Side-chain changes in a nanobody against a DUF3347 domain-containing protein

The target is a DUF3347 domain-containing protein from Flavobacteriaceae, possibly just one domain of it: MRKTILTFLFVTCCISMNAQSTIDRATIKSSPDQVAEFCMEDIKLLSENFNQITDKQVKALYNLFEIKYTALSKDLTEKELTDLTNSIKERTKIVLGDDLYIEVSQNQDLFYRITGLAYLAQE

The starting binder is a 117-residue nanobody (VHH): QVQLVESGGGLVQAGDSLRLSCAASGRSFGILEMGWFRQAPGKERERVASIFVVTGRTDYADSVKGRFTISRDNAKRTLYLQMNTLKPEDTAVYYCAAEVSPNTQYWGQGTQVTVSS

Here is the predicted structure of the unmutated complex.
């Protein structure tokens, strides 16, 4: 699970992600506005990096990210967090399809963010 | 708690242009898509144009392609519809709509556009 340093040449771009996109779980609140803001930021990052994502896929991903951030606003056990991230990962694959999912998964910092894997990693 | 207010409708002659505005207020985040719809008397409401907020991608009904242009001013939170080369068949009440999540939509009250021959 721990993410490899070898992707860190592009991860320099992730300084911007870490400033805005790596959200501390302890500060996440379940207000509709805050969840919506985080969802829109995830969608923005995906769309900026992968312009082939369709509007239909974006809407499906929004719903998925809403589930993710709503769950992250609660006190989750480590098992519940693992189950959440596995569920988000599988559903993201269904939404994007195999080819695009593989491309997205190669952008590891973005992939860790959108699937919730960043919240499992202890770095 | 998105509120939408349309303006800019009126009576014009065929061939004229008109620009509709839709001012959005309230919640500023989570709007996925905005659009213009129209309803002529005795007809079902139809989509005229839409813009996907994050990507800027637009879509148009065939009947208005090349004549109408949808745009959005993020700073003013205002959606526009530039309507050129208006025809009598464009006569309708025009509605602004915003989709906050795939199943949550907000609508304005509409503005009348009447195009006389």
């Amino acid at each position: 699970m721990r993410k490899t340093i070898l992707t860190f040449l592009f991860v320099t771009c992730c300084i911007s992600m870490n400033a805005q996109s790596t959200i501390d779980r302890a500060t996440i609140k379940s207000s509709p506005d805050q969840v919506a803001e985080f969802c829109m930021e995830d969608i923005k990052l995906l769309s900026e990096n992968f312009n082939q994502i369709t509007d239909k896929q974006v809407k499906a991903l929004y719903n998925l990210f809403e589930i993710k951030y709503t769950a992250l606003s609660k006190d989750l056990t480590e098992k519940e967090l693992t189950d959440l991230t596995n569920s988000i990962k599988e559903r993201t694959k269904i939404v994007l399809g195999d080819d695009l999912y593989i491309e997205v998964s190669q952008n590891q910092d973005l992939f860790y963010r959108i699937t919730g894997l960043a919240y499992l990693a202890q770095e | 708690q998105v509120q939408l207010v349309e303006s800019g409708g009126g009576l014009v002659q065929a061939g004229d242009s008109l620009r509709l505005s839709c001012a959005a207020s309230g919640r500023s985040f989570g709007i996925l898509e905005m659009g213009w719809f129209r309803q002529a008397p005795g007809k079902e409401r139809e989509r005229v144009a839409s813009i996907f907020v994050v990507t800027g991608r637009t879509d148009y009904a065939d009947s208005v392609k090349g004549r109408f242009t949808i745009s959005r001013d993020n700073a003013k939170r205002t959606l526009y519809l530039q309507m050129n080369t208006l025809k009598p068949e464009d006569t309708a009440v025009y509605y602004c709509a915003a989709e906050v999540s795939p199943n949550t939509q907000y609508w304005g009250q509409g503005t009348q556009v009447t195009v006389s021959s």

Residues are numbered sequentially along each chain, not by an antibody scheme. All structures and outcomes here are computed predictions, and none is a laboratory measurement.

The site is mostly helical. It includes the target's acidic D33 and D55, basic K59 and largely nonpolar M40, I43, V58 and Y62, along with a loop bearing N51, I53 and T54. The starting nanobody meets it with all three of its binding loops, CDR1, CDR2 and CDR3. Each variant is made from the best design so far, the running best, and every mutation is in the binder.

1. The predicted affinity of the F52Q, T55N variant comes out behind that of the starting design. In CDR2, F52 lies against the target's D55, V58 and K59, while the binder's T55 only grazes target S47 and D55. The variant cannot be placed on the target reliably. A polar amide may be a poor substitute for the ring beside V58, but the effects of the two mutations cannot be separated.

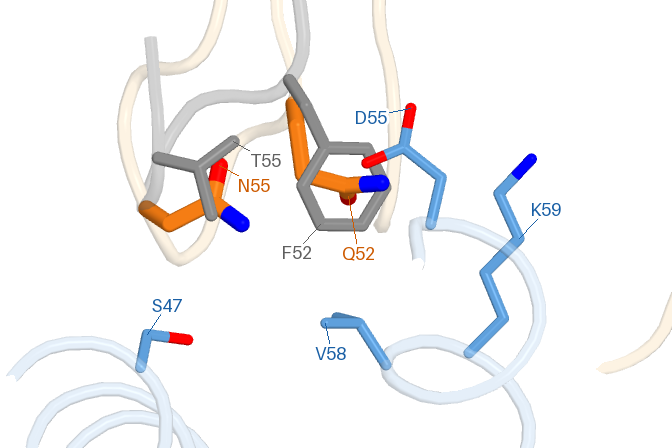
F52Q and T55N near target S47, D55, V58 and K59, with old side chains in gray, new ones in orange and target residues in blue. Only one of the repeated predictions is pictured each time, with dashes for its possible hydrogen bonds; only those that persist from model to model count as bonds in the text.

2. The F29Y, S101L variant is predicted to bind far less tightly than the running best. F29 in CDR1 rests on the target's E37, and S101 in CDR3 on its Y62. Both replacements add bulk, and the model finds no dependable arrangement for the complex. Crowding near Y62 is one possibility, though either mutation could be responsible.

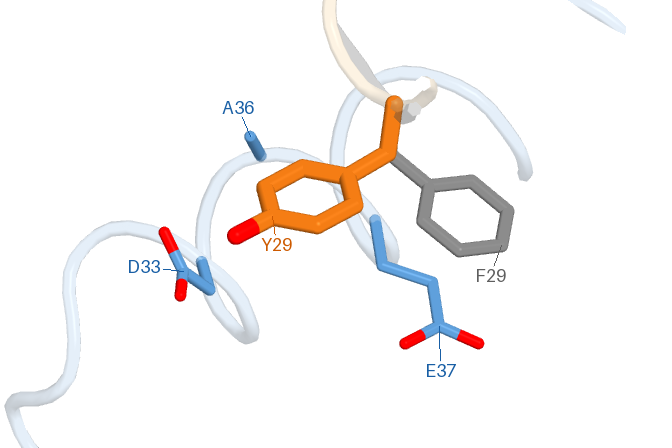
F29Y beside target D33, A36 and E37.

3. After E33M, the predicted affinity is much lower. The binder's E33, in CDR1, forms a salt bridge with the target's K59. Methionine has a similar reach but no charge, and with it the binding geometry becomes uncertain. This single mutation suggests that the charge pair helps hold the nanobody in place.

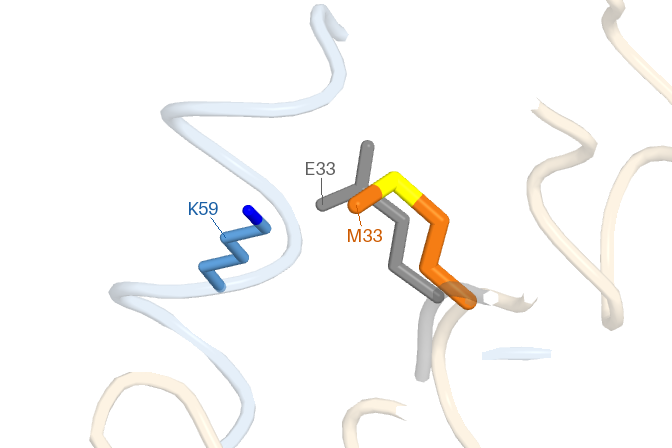
E33M beside target K59.

4. Variant S101G, Q105M is predicted to enhance affinity and becomes the running best. Both positions are in CDR3. Where serine lies against the target's Y62, glycine only brushes it, and residue 105 makes no lasting contact as either glutamine or methionine. The contacts do not explain the gain. Glycine may let the loop settle more comfortably, but neither mutation is tested alone.

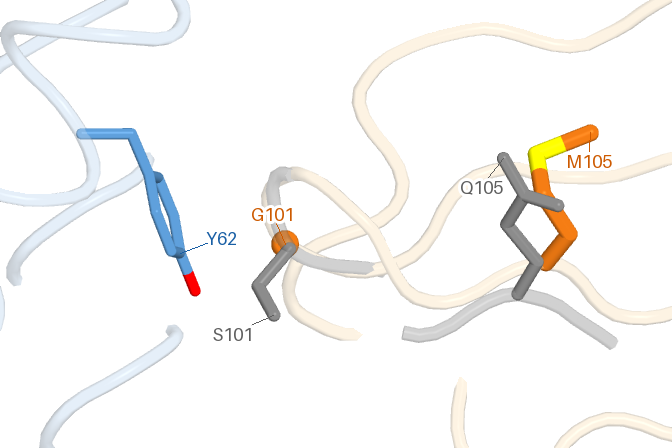
S101G and Q105M, shown with target Y62.

5. For the G30F, L32I variant, the predicted verdict is a severely impaired binder. In CDR1, G30 lightly touches the target's A36, M40 and Y62, and L32 nestles against M40 and Y62. No reliable complex emerges for the variant. A large ring may not fit where glycine sits, or isoleucine, which branches closer to the backbone, may fail to reproduce the fit of leucine.

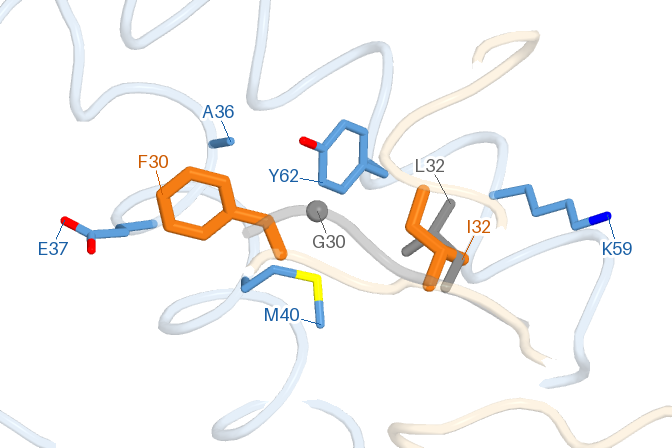
G30F and L32I near target A36, E37, M40, K59 and Y62.

6. Against the running best, the F52K variant loses heavily on predicted affinity. The phenylalanine covers target D55, V58 and K59, whereas the lysine variant has no well-defined position on the target. Lysine could in principle pair with D55, but it would also bring a positive charge close to nonpolar V58 and like-charged K59, which probably costs more.

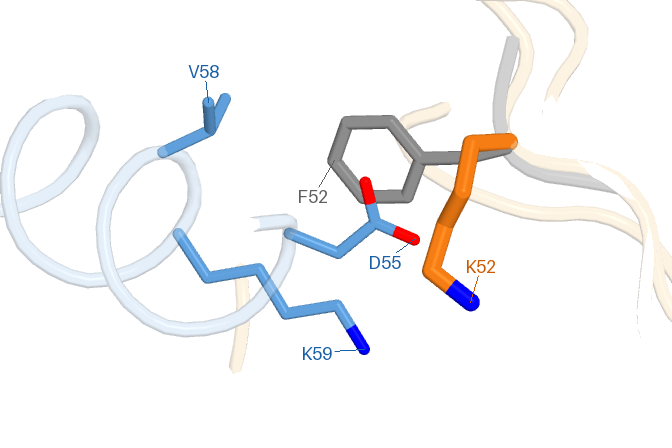
F52K with target D55, V58 and K59, the variant laid onto the earlier design's pose.

7. The modelled affinity of the R57S variant comes out behind the running best. In CDR2, R57 hydrogen-bonds to the target backbone at N51 and I53 and forms a salt bridge with target D55. Serine keeps only a hydrogen bond to D55. The binder's T55 gains one to the same aspartate, but its R27 loses a salt bridge to target D33. Short, neutral hydrogen-bond donors apparently cannot replace arginine's reach and charge.

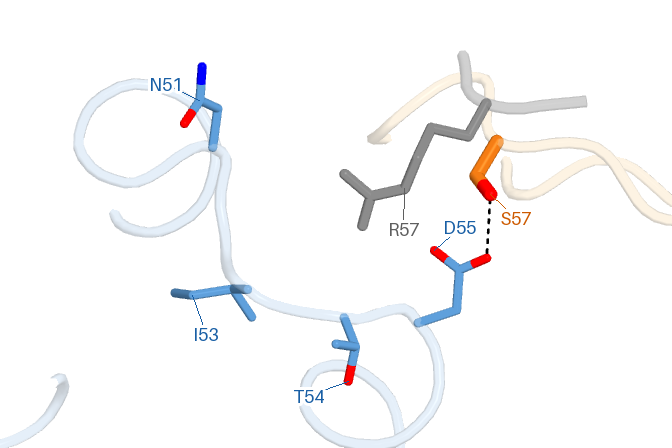
R57S beside target N51, I53, T54 and D55.

8. The F52M variant is predicted to bind far more tightly and becomes the running best, retaining S101G and Q105M. Methionine lies against the same target residues as phenylalanine, D55, V58 and K59, so the gain does not come from new partners. A flexible nonpolar chain plausibly follows this surface better than a rigid ring, without the polarity of the glutamine and lysine tried earlier.

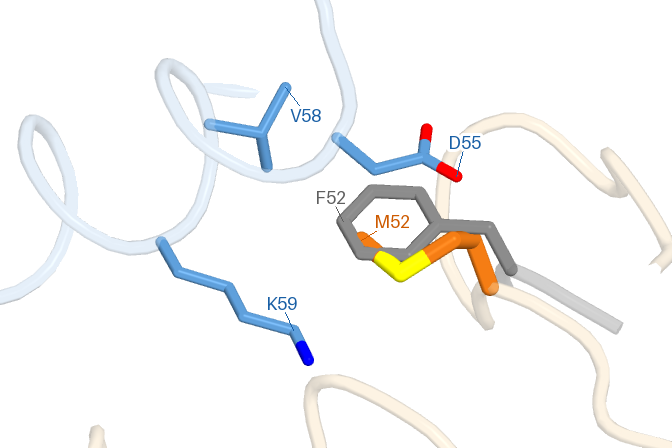
F52M beside target D55, V58 and K59.

9. After L32R, M52K and T55H together, the predicted affinity is much lower. Positive charges replace the binder's L32, which meets target M40 and Y62, and its M52, which meets D55, V58 and K59. Histidine replaces the lightly engaged binder T55. The model cannot settle on a complex. The result agrees with variant 6 on lysine at 52, but says little about the other mutations individually.

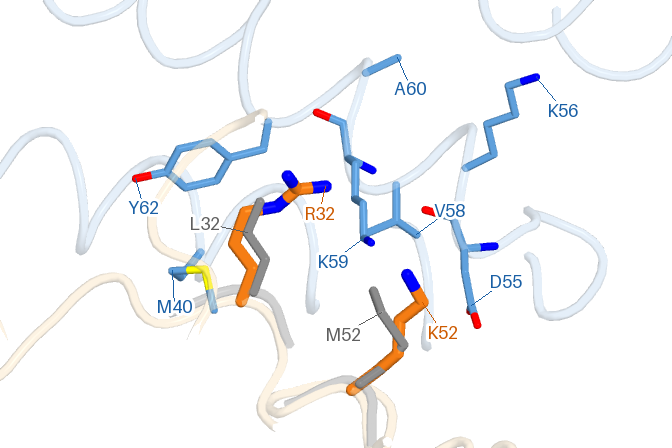
M52K and L32R near target M40, D55, V58, K59 and Y62, the variant laid onto the earlier design's pose.

10. Variant V54L, R57K, P102M is predicted to lower affinity sharply. In CDR2, V54 touches target M40, I43 and K44, and leucine loses K44. Lysine at 57 merely skims target D55, with neither the salt bridge nor the hydrogen bond to the I53 backbone. In CDR3, methionine at 102 keeps proline's contact with target N63 but not with Y62, and the binder's L32 also parts from M40. Chemically conservative changes can evidently accompany a broad loosening, although no single mutation can be blamed.

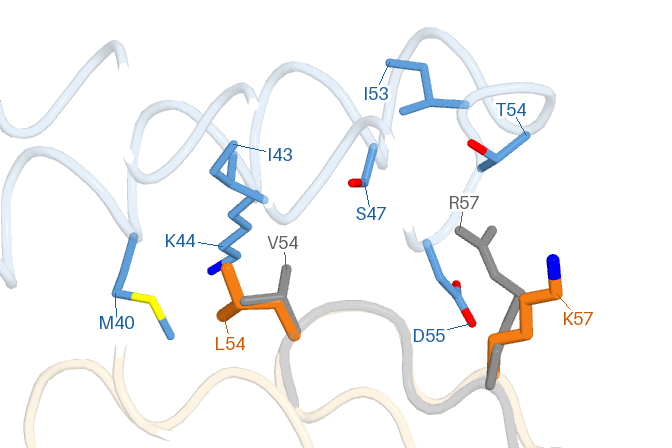
V54L and R57K near target M40, I43, K44, I53 and D55.

11. For the G30N, E99R variant, the predicted verdict is a greatly impaired binder. Asparagine at 30 sits more firmly than glycine against target A36, M40 and Y62, and adds a hydrogen bond to Y62. In CDR3, however, E99 forms a salt bridge with target K59, and arginine puts a like charge beside that lysine. Repulsion is the likelier cause of the loss, though the value of N30 alone remains unknown.

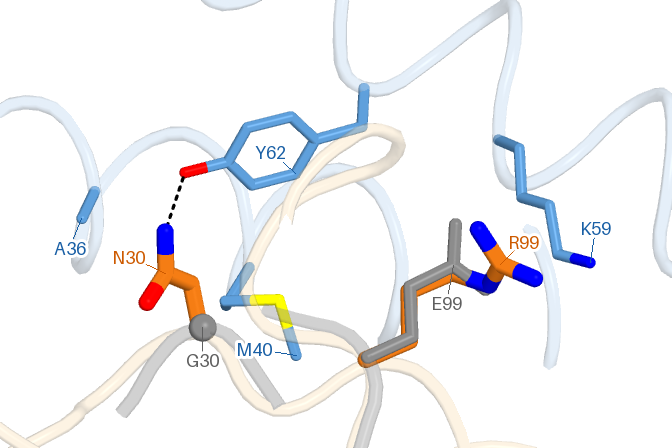
G30N and E99R with target A36, M40, K59 and Y62, the old binder laid onto the new pose.

12. Against the running best, the L32Q, R57Q variant loses by a wide margin on predicted affinity. One glutamine replaces the leucine lying on target M40 and Y62. The other replaces the arginine that holds target D55 and the I53 backbone. The variant's placement is unreliable, as might be expected when a nonpolar contact and a salt bridge are given up together.

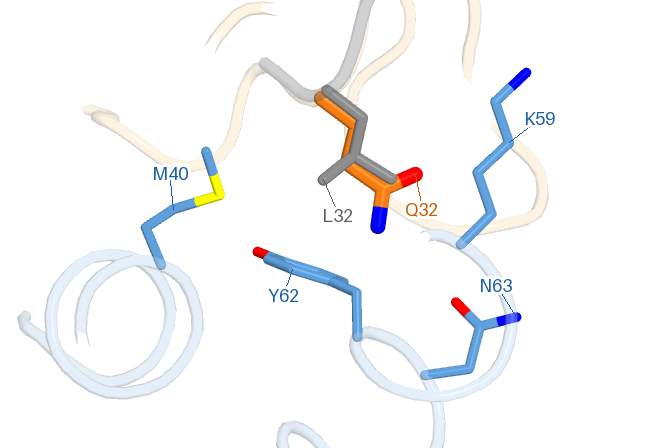
L32Q beside target M40, K59, Y62 and N63.

13. The predicted affinity of the E99W variant comes out far behind the running best. Glutamate both lies along the target's K59 and pairs with its charge, whereas tryptophan makes no persistent contact with the target. Taken with variant 11, this suggests that avoiding repulsion is not enough and that the negative charge at 99 is itself valuable.

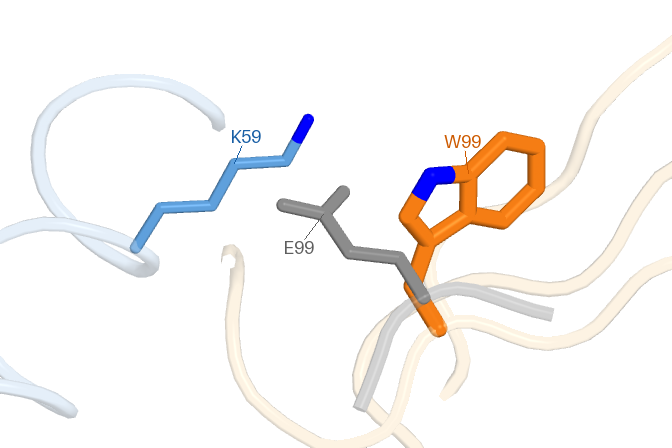
E99W beside target K59.

14. The S28T, F29L variant is predicted to bind about as tightly as the running best, which stays in place. In CDR1, residue 28 does not engage the target as either serine or threonine. Leucine at 29 trades phenylalanine's contact with target E37 for a glancing one with A36 and M40, and the binder's P102 loses target Y62. The ring at 29 seems dispensable.

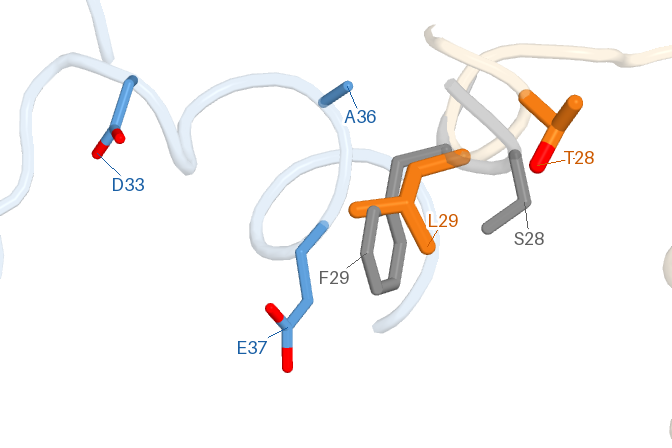
F29L and S28T near target D33, A36 and E37.

15. After R27P and T55Y, the predicted affinity is lower. Proline removes the salt bridge between CDR1 and target D33. Tyrosine at binder position 55 gains contact with target S47 and V58 and a hydrogen bond to D55. Meanwhile, the binder's M52 loses V58, its V54 loses I43 and its P102 loses Y62. The large ring may displace its neighbours, or the lost charge pair may dominate.

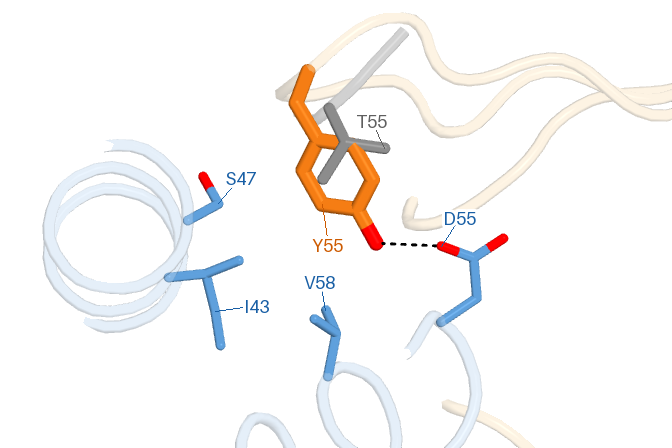
T55Y beside target I43, S47, D55 and V58.

16. Variant F29K is predicted to leave affinity about the same and is not carried forward. Lysine keeps the contact with target E37, adds a salt bridge to it and also lies against A36, while the binder's P102 again loses target Y62. The new charge pair brings no net gain, perhaps because solvent competes for it. As in variant 14, position 29 appears tolerant.

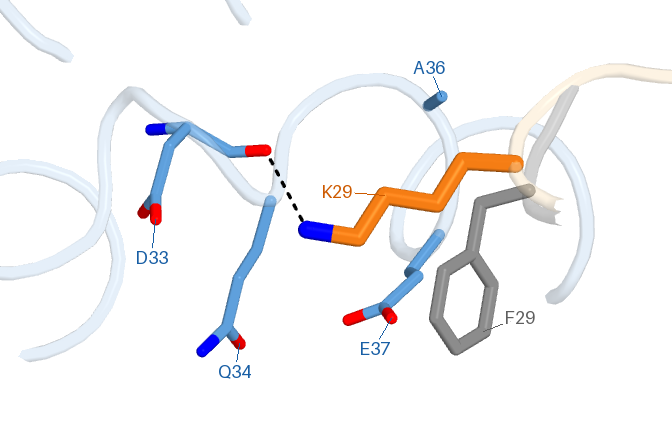
F29K beside target D33, Q34, A36 and E37.

17. For the S28T, P102Y, N103G variant, the predicted verdict is an improved binder, and it becomes the running best. In CDR3, proline at 102 touches target Y62 and N63. Tyrosine gives up Y62 but stays against N63 and gains a backbone hydrogen bond to it. Residues 28 and 103 have no consistent target contact before or after. Elsewhere, the binder's R27 comes to rest on target P32, and its F29 on D33. Replacing proline frees a backbone NH and glycine adds flexibility, so CDR3 may fit better, but the credit belongs to the three mutations jointly.

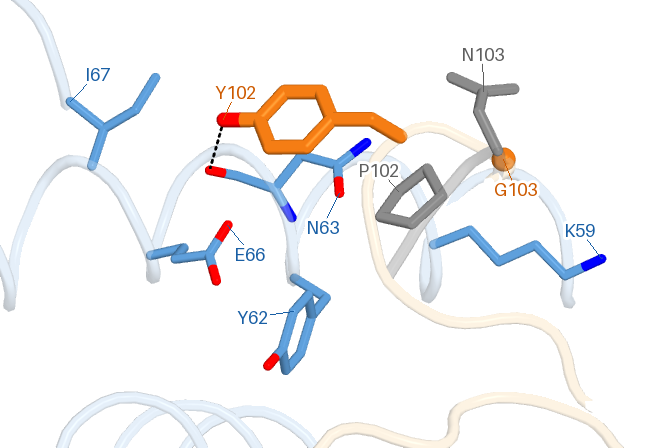
P102Y and N103G near target K59, Y62, N63, E66 and I67.

The best design overall is variant 17, which carries S28T, F52M, S101G, P102Y, N103G and Q105M. Its interface is modelled with confidence, and its predicted affinity is far above that of the starting design.

The final sequence is: QVQLVESGGGLVQAGDSLRLSCAASGRTFGILEMGWFRQAPGKERERVASIMVVTGRTDYADSVKGRFTISRDNAKRTLYLQMNTLKPEDTAVYYCAAEVGYGTMYWGQGTQVTVSS

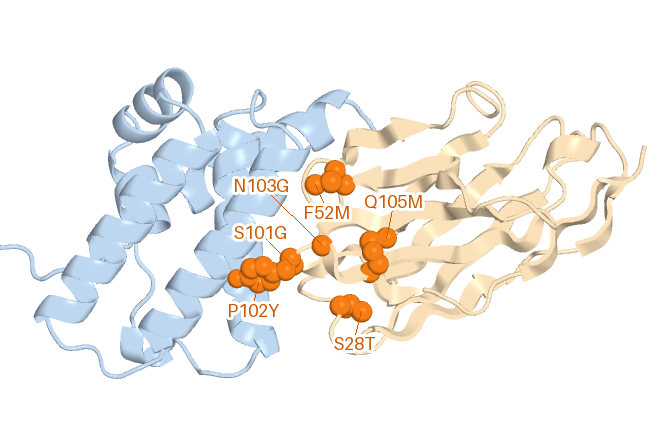
The whole final complex, with the target in pale blue, the binder in pale orange and the side chains that differ from the start as orange spheres.

The predictions favor a binder that matches the target's charges and fits its nonpolar surface closely. Target K59 calls for acidic partners at both binder positions 33 and 99. Target D55 and the neighbouring loop backbone are best served by arginine at 57. Between these charge pairs, position 52 prefers a flexible, uncharged, nonpolar side chain over V58, and methionine is the best of those tried.

The predictions also favor keeping the binder's L32 against target M40 and Y62, and its V54 against M40, I43 and K44, although these positions are changed only alongside others. In CDR3 they favor glycines at 101 and 103 flanking a tyrosine that meets target N63, again on the evidence of combined mutations. Position 29 accepts quite different side chains. The changes to avoid are removing either acid that pairs with K59, placing a positive charge near that lysine, replacing R57 with a shorter side chain, and adding bulk that gains local contacts at the expense of neighbouring ones.